# A nanobody against Streptomyces acyl carrier protein

The nanobody covers a leucine-rich helical surface of a Streptomyces acyl carrier protein, together with a short neighbouring strand and the glutamates along their border.

Target sequence: MSDPRPTHTPPASSATYTVICTALHETFGIDTAELHPDATFEELDVDSLALLEFALVMGERLGVTGETELRPGMTLAEATALVDTYSPAAHPTSAVTAASST

Starting binder: QLQLQESGPGLVKPSETLSLTCTVSGGSSSGAETLWGWIRQPPGKGLEWIGHIDQGGSTYYNPSLENRVTISVDTSKNQFSLKLSSVTAADTAVYYCARALIPYEDGGVSIVRGQGTLVTVSS

Predicted starting complex, target first:
Amino acid sequence: MSDPRPTHTPPASSATYTVICTALHETFGIDTAELHPDATFEELDVDSLALLEFALVMGERLGVTGETELRPGMTLAEATALVDTYSPAAHPTSAVTAASST
Amino acid sequence: QLQLQESGPGLVKPSETLSLTCTVSGGSSSGAETLWGWIRQPPGKGLEWIGHIDQGGSTYYNPSLENRVTISVDTSKNQFSLKLSSVTAADTAVYYCARALIPYEDGGVSIVRGQGTLVTVSS
Repeated sequence: MSDPRPTHTPPASSATYTVICTALHETFGIDTAELHPDATFEELDVDSLALLEFALVMGERLGVTGETELRPGMTLAEATALVDTYSPAAHPTSAVTAASST
Repeated sequence: QLQLQESGPGLVKPSETLSLTCTVSGGSSSGAETLWGWIRQPPGKGLEWIGHIDQGGSTYYNPSLENRVTISVDTSKNQFSLKLSSVTAADTAVYYCARALIPYEDGGVSIVRGQGTLVTVSS
């Protein structure tokens, strides 16, 4: 079984990024292989109405009650950073992957 | 800075009308389409869109609810409302109000959702 000992461990915002990617896959059926930090919503074929639906799903999953602004040209990394700005505490340990359980 | 706050009874009897108001404070928009909407989440289930009213006053309702739903706006009070008639236990859910902006120029979107309020339909 592979050991994640290399420095492939994502930064502190990785829990938010993971939820974003999961939501994109589940909401729009986007192949997870297409989901990387530099991909834009536009490249993933997510238009303005789809962005509204996605923002709503993200608010529910991450507990964001503040205003969420998304643009088609925004990258997934930028969207992650934006969400972290609104509700960094919205990804408590219960929502984090097993890699953060120490 | 925009805040949305749901208000209304947390307990409604079957066959009666569920009535909620969303009070909007802060925030402004220019060059954007504004949508005012209601969403609900029954216990243990996914989000269900109820409907919205656009800037011109046109309403769009979830077809499964459309015969029972009215959404209205009171611009003088910065409020919009949901009325859902003839409720049953199936209408028990957390209800959220939301405001969406769709800027005309760049295709971007902005959405803010209230904290949500539980409405229980029970005898």

Residues are numbered sequentially along each chain, not by an antibody scheme. All structures and changes in binding are computed predictions, and none has been checked by measurement. Each mutant is built on and compared with the current lead, initially the starting binder.

## CDR3 between helix and strand

Would A100S with I111L strengthen the binder's grip on the target?

Prediction: Yes, it strengthens binding, and this mutant becomes the current lead. Binder Leu111 keeps isoleucine's contacts with target Leu52, Leu56 and the Thr68 backbone, and adds Ala55, while binder Ser100 eases away from Leu52. Leucine may fit the helix better, but neither mutation is tested alone.

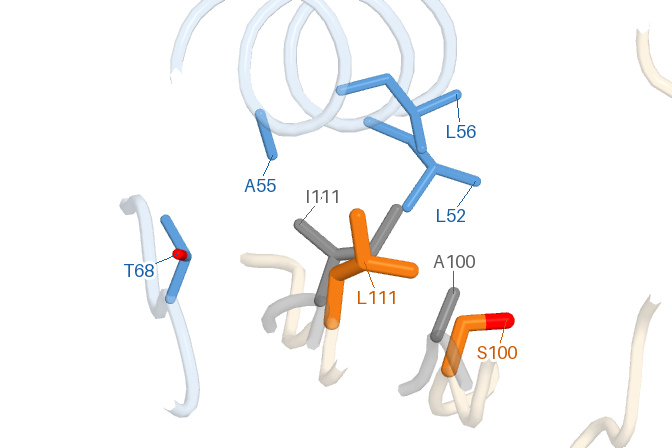
I111L and A100S beside target Leu52, Ala55, Leu56 and Thr68, with old side chains gray, new ones orange and target residues blue. Here and below, any dashes link polar atoms that lie close in one sampled model; the text follows the consensus of the predictions, so the two can differ.

If V109I were made, would binding suffer?

Prediction: No, binding would improve, and the mutation is carried forward. Like valine, binder Ile109 rests against target Ser48, Leu51 and Leu52 and hydrogen-bonds backbone to backbone with Leu70. It also packs against Leu70, suggesting that the extra carbon fills hydrophobic space between helix and strand.

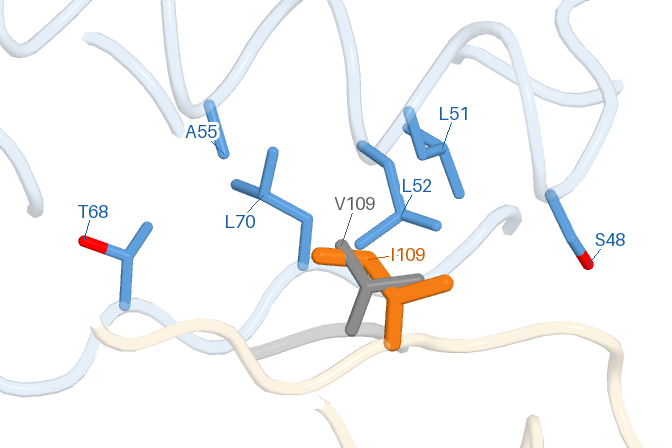
V109I among target Ser48, Leu51, Leu52 and Leu70.

## The start of the helix

Consider Y60D with P103S. Does the pair raise, lower or preserve binding?

Prediction: It raises it greatly, giving a new current lead. In CDR2, binder Asp60 grazes target Leu49, where tyrosine had no lasting contact, while Ser103 gives up proline's contact with target Ser48. Binder framework Trp49 gains a hydrogen bond to the target's Leu52 backbone and packs against Glu53, as binder Tyr104 leaves target Glu69 and Arg71. The binder may settle more favorably on the helix, though the credit cannot be divided.

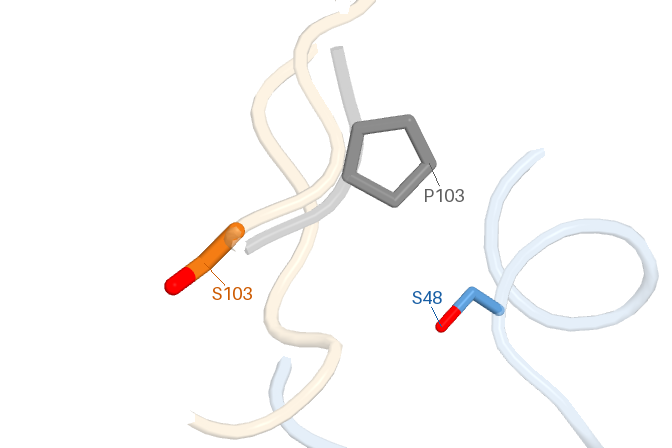
P103S beside target Ser48.

## CDR3 along the strand and its loops

Which direction does binding move with I109T?

Prediction: Sharply downward. Binder Thr109 adds a hydrogen bond to the target's Leu70 backbone but loses packing against Leu51 and Leu70. A polar bond seems poor compensation for hydrophobic contact among leucines.

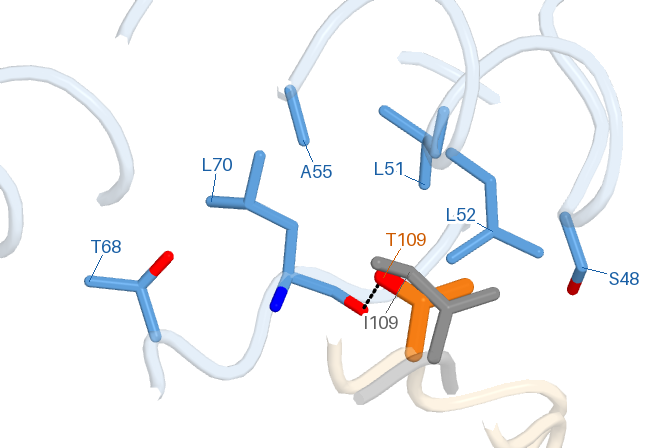
I109T among target Ser48, Leu51, Leu52 and Leu70.

Does G108N do anything to binding at all?

Prediction: Yes, it weakens it severely. Binder Gly108 skims target Leu70, Arg71 and Pro72, and the mutant cannot be placed reliably. The loop may need glycine's smallness or backbone freedom here.

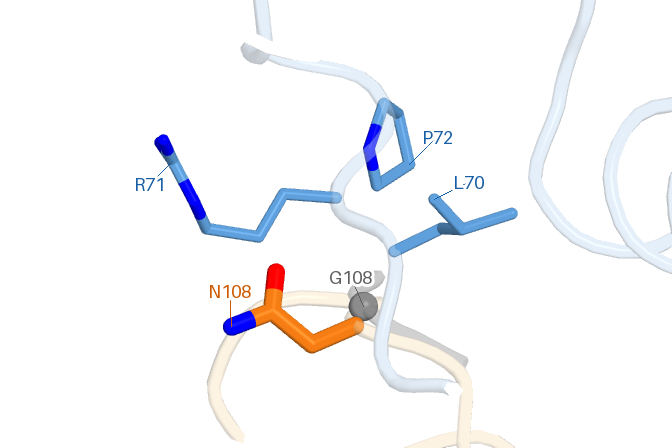
G108N near target Leu70, Arg71 and Pro72.

What happens to binding when the binder carries D106H?

Prediction: Binding probably deteriorates greatly. Binder Asp106 lies just within reach of target Arg71 and Pro72, and histidine yields no trustworthy model of the complex. Lost attraction to the arginine is one possible cause.

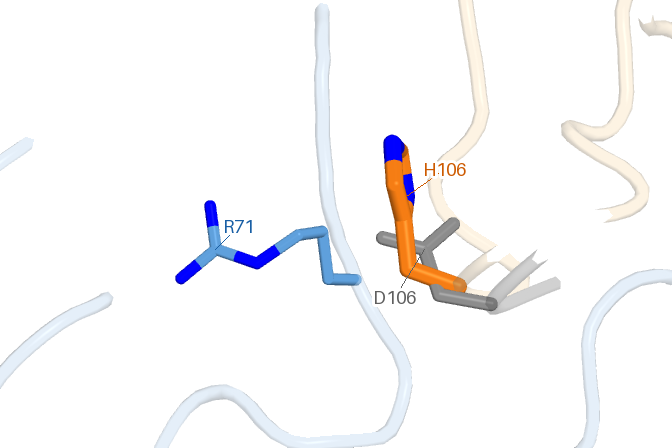
D106H near target Arg71, with the mutant laid onto the earlier design's pose.

Would L111Q strengthen the binder's grip?

Prediction: No, it weakens the grip. Binder Gln111 keeps the backbone bond to target Thr68 but loses leucine's contact with Ala55, and the salt bridge from binder Arg99 to target Glu67 disappears. An amide probably suits this nonpolar patch poorly.

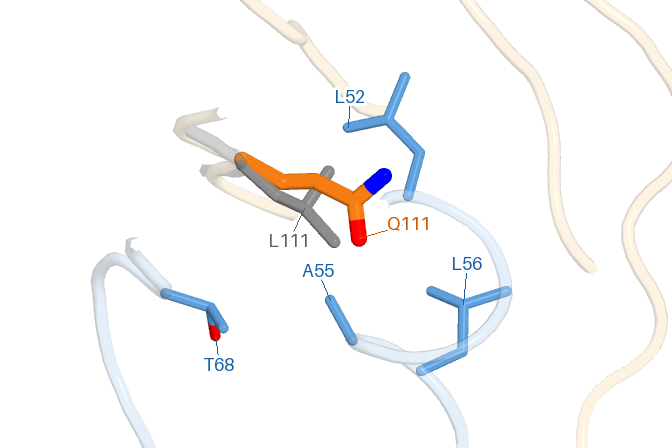
L111Q beside target Leu52, Ala55, Leu56 and Thr68.

If I109V were made, would binding suffer?

Prediction: Yes, it would suffer. Binder Val109 touches the same target residues as isoleucine, so the contacts alone do not explain the drop. The smaller side chain presumably fills the space less snugly.

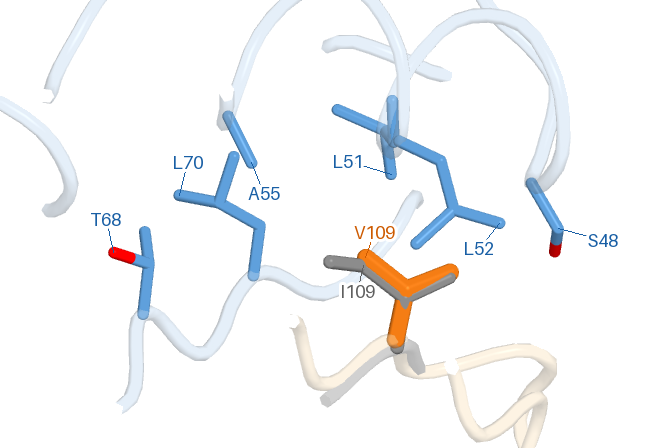
I109V among target Ser48, Leu51, Leu52 and Leu70.

Consider D106Q with S110M. Does the pair raise, lower or preserve binding?

Prediction: It lowers it steeply, leaving the binder's placement uncertain. Methionine lacks the hydroxyl that binder Ser110 offers target Glu67, and glutamine removes a negative charge near target Arg71. Either change could be responsible.

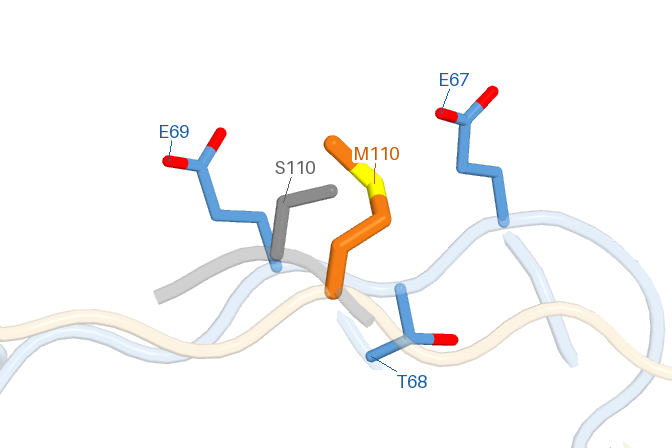
S110M beside target Glu67, Thr68 and Glu69.

## Around the helix leucines

Which direction does binding move with S100G and I109V?

Prediction: Downward. Binder Ser100 rests against target Leu52 in the current lead, whereas glycine hardly reaches it. Binder Val109 keeps isoleucine's partners but is already unfavorable alone, so glycine's share is unclear.

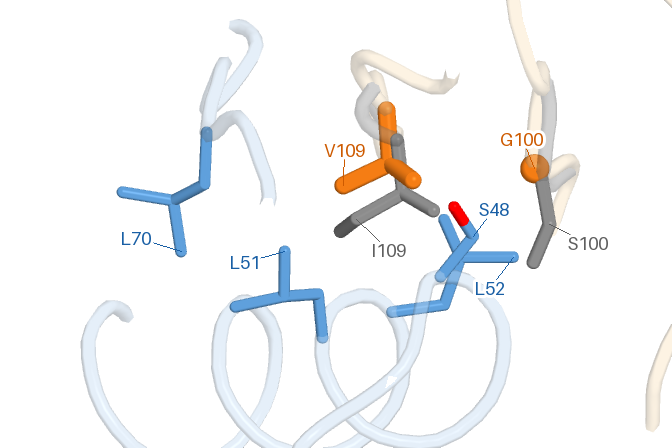
I109V and S100G near target Leu51, Leu52 and Leu70, with the old binder laid onto the new pose.

Does I109L do anything to binding at all?

Prediction: Yes, it weakens it greatly. Binder Leu109 retains target Leu51, Leu52 and the backbone bond, but no longer packs against Ser48 or Leu70. Leucine and isoleucine are the same size, so the position of the branch appears to matter.

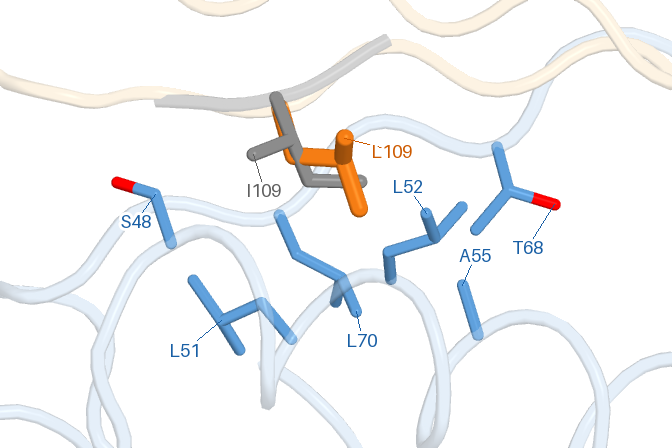
I109L among target Ser48, Leu51, Leu52 and Leu70.

What happens to binding when the binder carries S100A and I109V?

Prediction: Binding probably deteriorates. Both restored starting residues keep the current lead's partners, although binder Trp49 loses its bond to the target's Leu52 backbone. Valine alone could account for the decline.

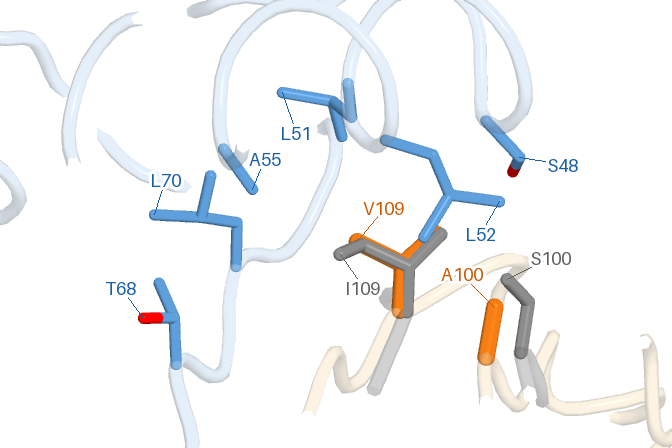
I109V and S100A near target Leu51, Leu52 and Leu70.

Would L35Y, in CDR1, strengthen the binder's grip?

Prediction: No, it weakens the grip. Binder Leu35 brushes target Leu49 and Leu52, while tyrosine finds no stable partner. Binder Trp49 also loses its Leu52 hydrogen bond and its packing against target Glu53 and Leu56, so the ring may disturb the neighbouring interface.

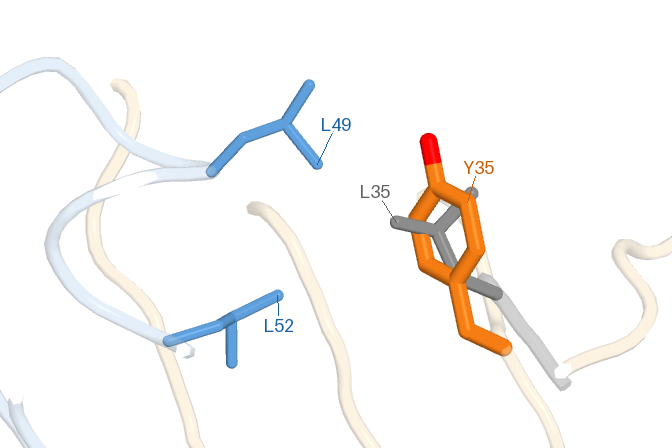
L35Y near target Leu49 and Leu52.

If G107F and L111Y were made, would binding suffer?

Prediction: Yes, severely, and no dependable bound arrangement emerges. In the current lead, the backbone of binder Gly107 bonds to target Ser48, and binder Leu111 sits against target Ala55. Aromatic rings might crowd either site, but their effects are not separated.

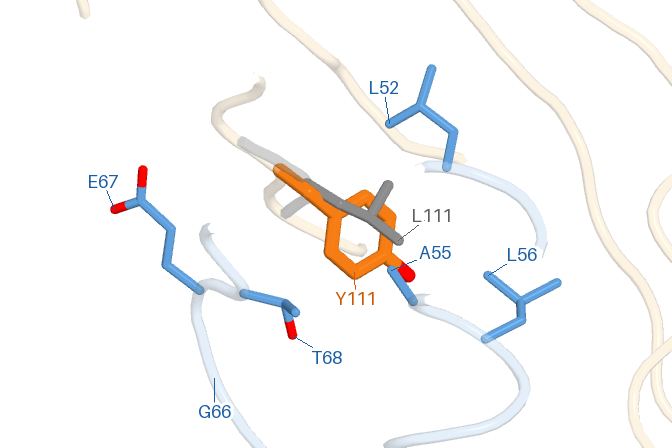
L111Y near target Ala55, Leu56 and Thr68, with the mutant laid onto the earlier design's pose.

## CDR2 and the CDR3 strand

Consider G56S with I109V. Does the pair raise, lower or preserve binding?

Prediction: It lowers it. Binder position 56, in CDR2, has no persistent target contact as glycine or serine, and Val109 keeps isoleucine's partners. The result resembles that of I109V alone and says little about serine.

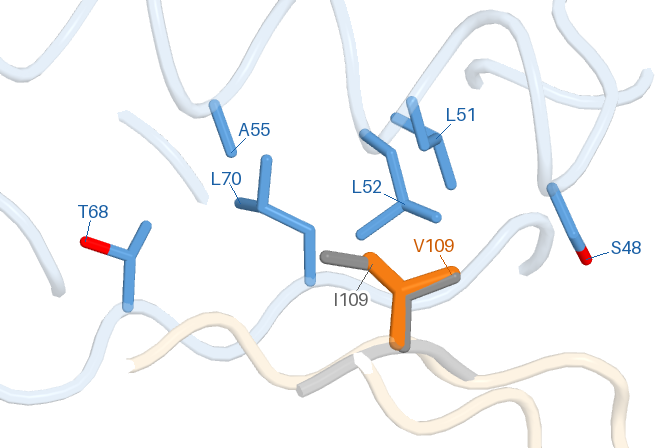
I109V beside target Ser48, Leu51, Leu52 and Leu70.

Which direction does binding move with I109F?

Prediction: Far downward. Binder Ile109 nestles among target Ser48, Leu51, Leu52 and Leu70, whereas the mutant cannot be positioned with confidence. The ring is probably too bulky for this pocket.

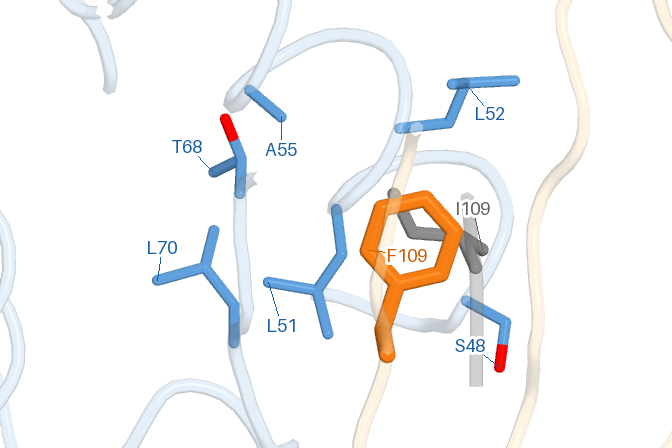
I109F among target Ser48, Leu51, Leu52 and Leu70.

Does H52Y, in CDR2, do anything to binding at all?

Prediction: Yes, it weakens it. Binder Tyr52 reaches target Leu49, where histidine had no regular partner, but binder Arg99 loses its salt bridge to target Glu67. A gain at one edge may cost more at another.

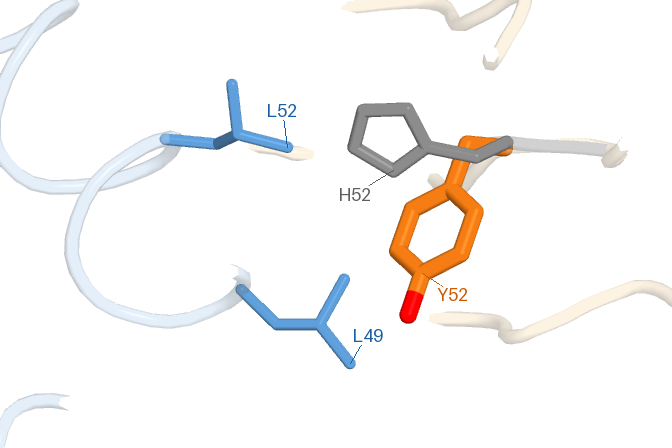
Binder mutation H52Y near target Leu49 and Leu52.

What happens to binding when the binder carries S110R?

Prediction: Binding probably deteriorates sharply. Binder Arg110 replaces serine's hydrogen bond to target Glu67 with a salt bridge and also touches Glu69, while binder Trp49 loses its bond to the target's Leu52 backbone. These contacts do not readily explain so large a drop; desolvating and immobilizing arginine may outweigh the charge pairing.

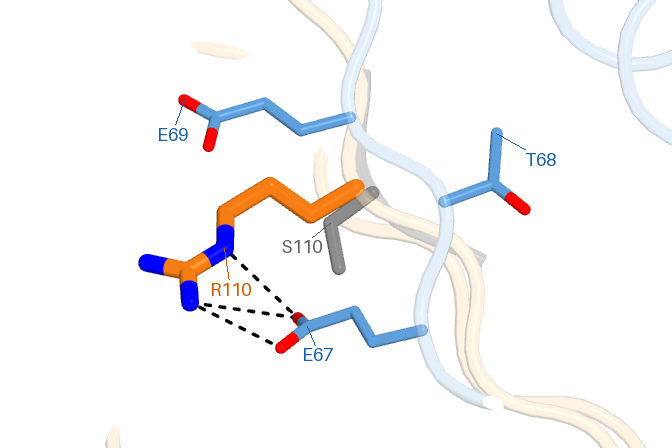
S110R beside target Glu67, Thr68 and Glu69.

## What this surface wants

The best design is the third mutant, which carries Y60D, A100S, P103S, V109I and I111L. It is predicted to bind far better than the start, with moderate confidence in the modelled interface.

Final binder: QLQLQESGPGLVKPSETLSLTCTVSGGSSSGAETLWGWIRQPPGKGLEWIGHIDQGGSTDYNPSLENRVTISVDTSKNQFSLKLSSVTAADTAVYYCARSLISYEDGGISLVRGQGTLVTVSS

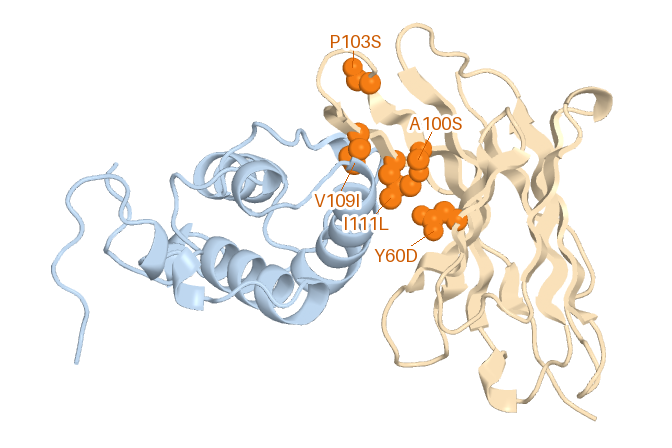
The whole final complex, with the target pale blue, the binder pale orange and side chains that differ from the start as orange spheres.

The predictions favor a CDR3 whose backbone pairs with target Thr68 and Leu70 while presenting aliphatic side chains to the helix. Binder position 109 is the clearest case: isoleucine does better than valine, and far better than threonine, leucine or phenylalanine. Leucine suits binder position 111 beside target Ala55, and a small serine at 110 joins binder Arg99 in engaging target Glu67.

They also favor keeping binder Asp106 and Gly108 and, less certainly, Gly107. Binder framework Ile39, Leu47 and Trp49 cover the helix around target Leu56, and the Asp60 and Ser103 pair comes with added Trp49 contacts. The changes to avoid are polar or aromatic side chains at the aliphatic anchors, arginine at 110, and tyrosine at binder positions 35 or 52. An added contact is not enough by itself to improve predicted binding.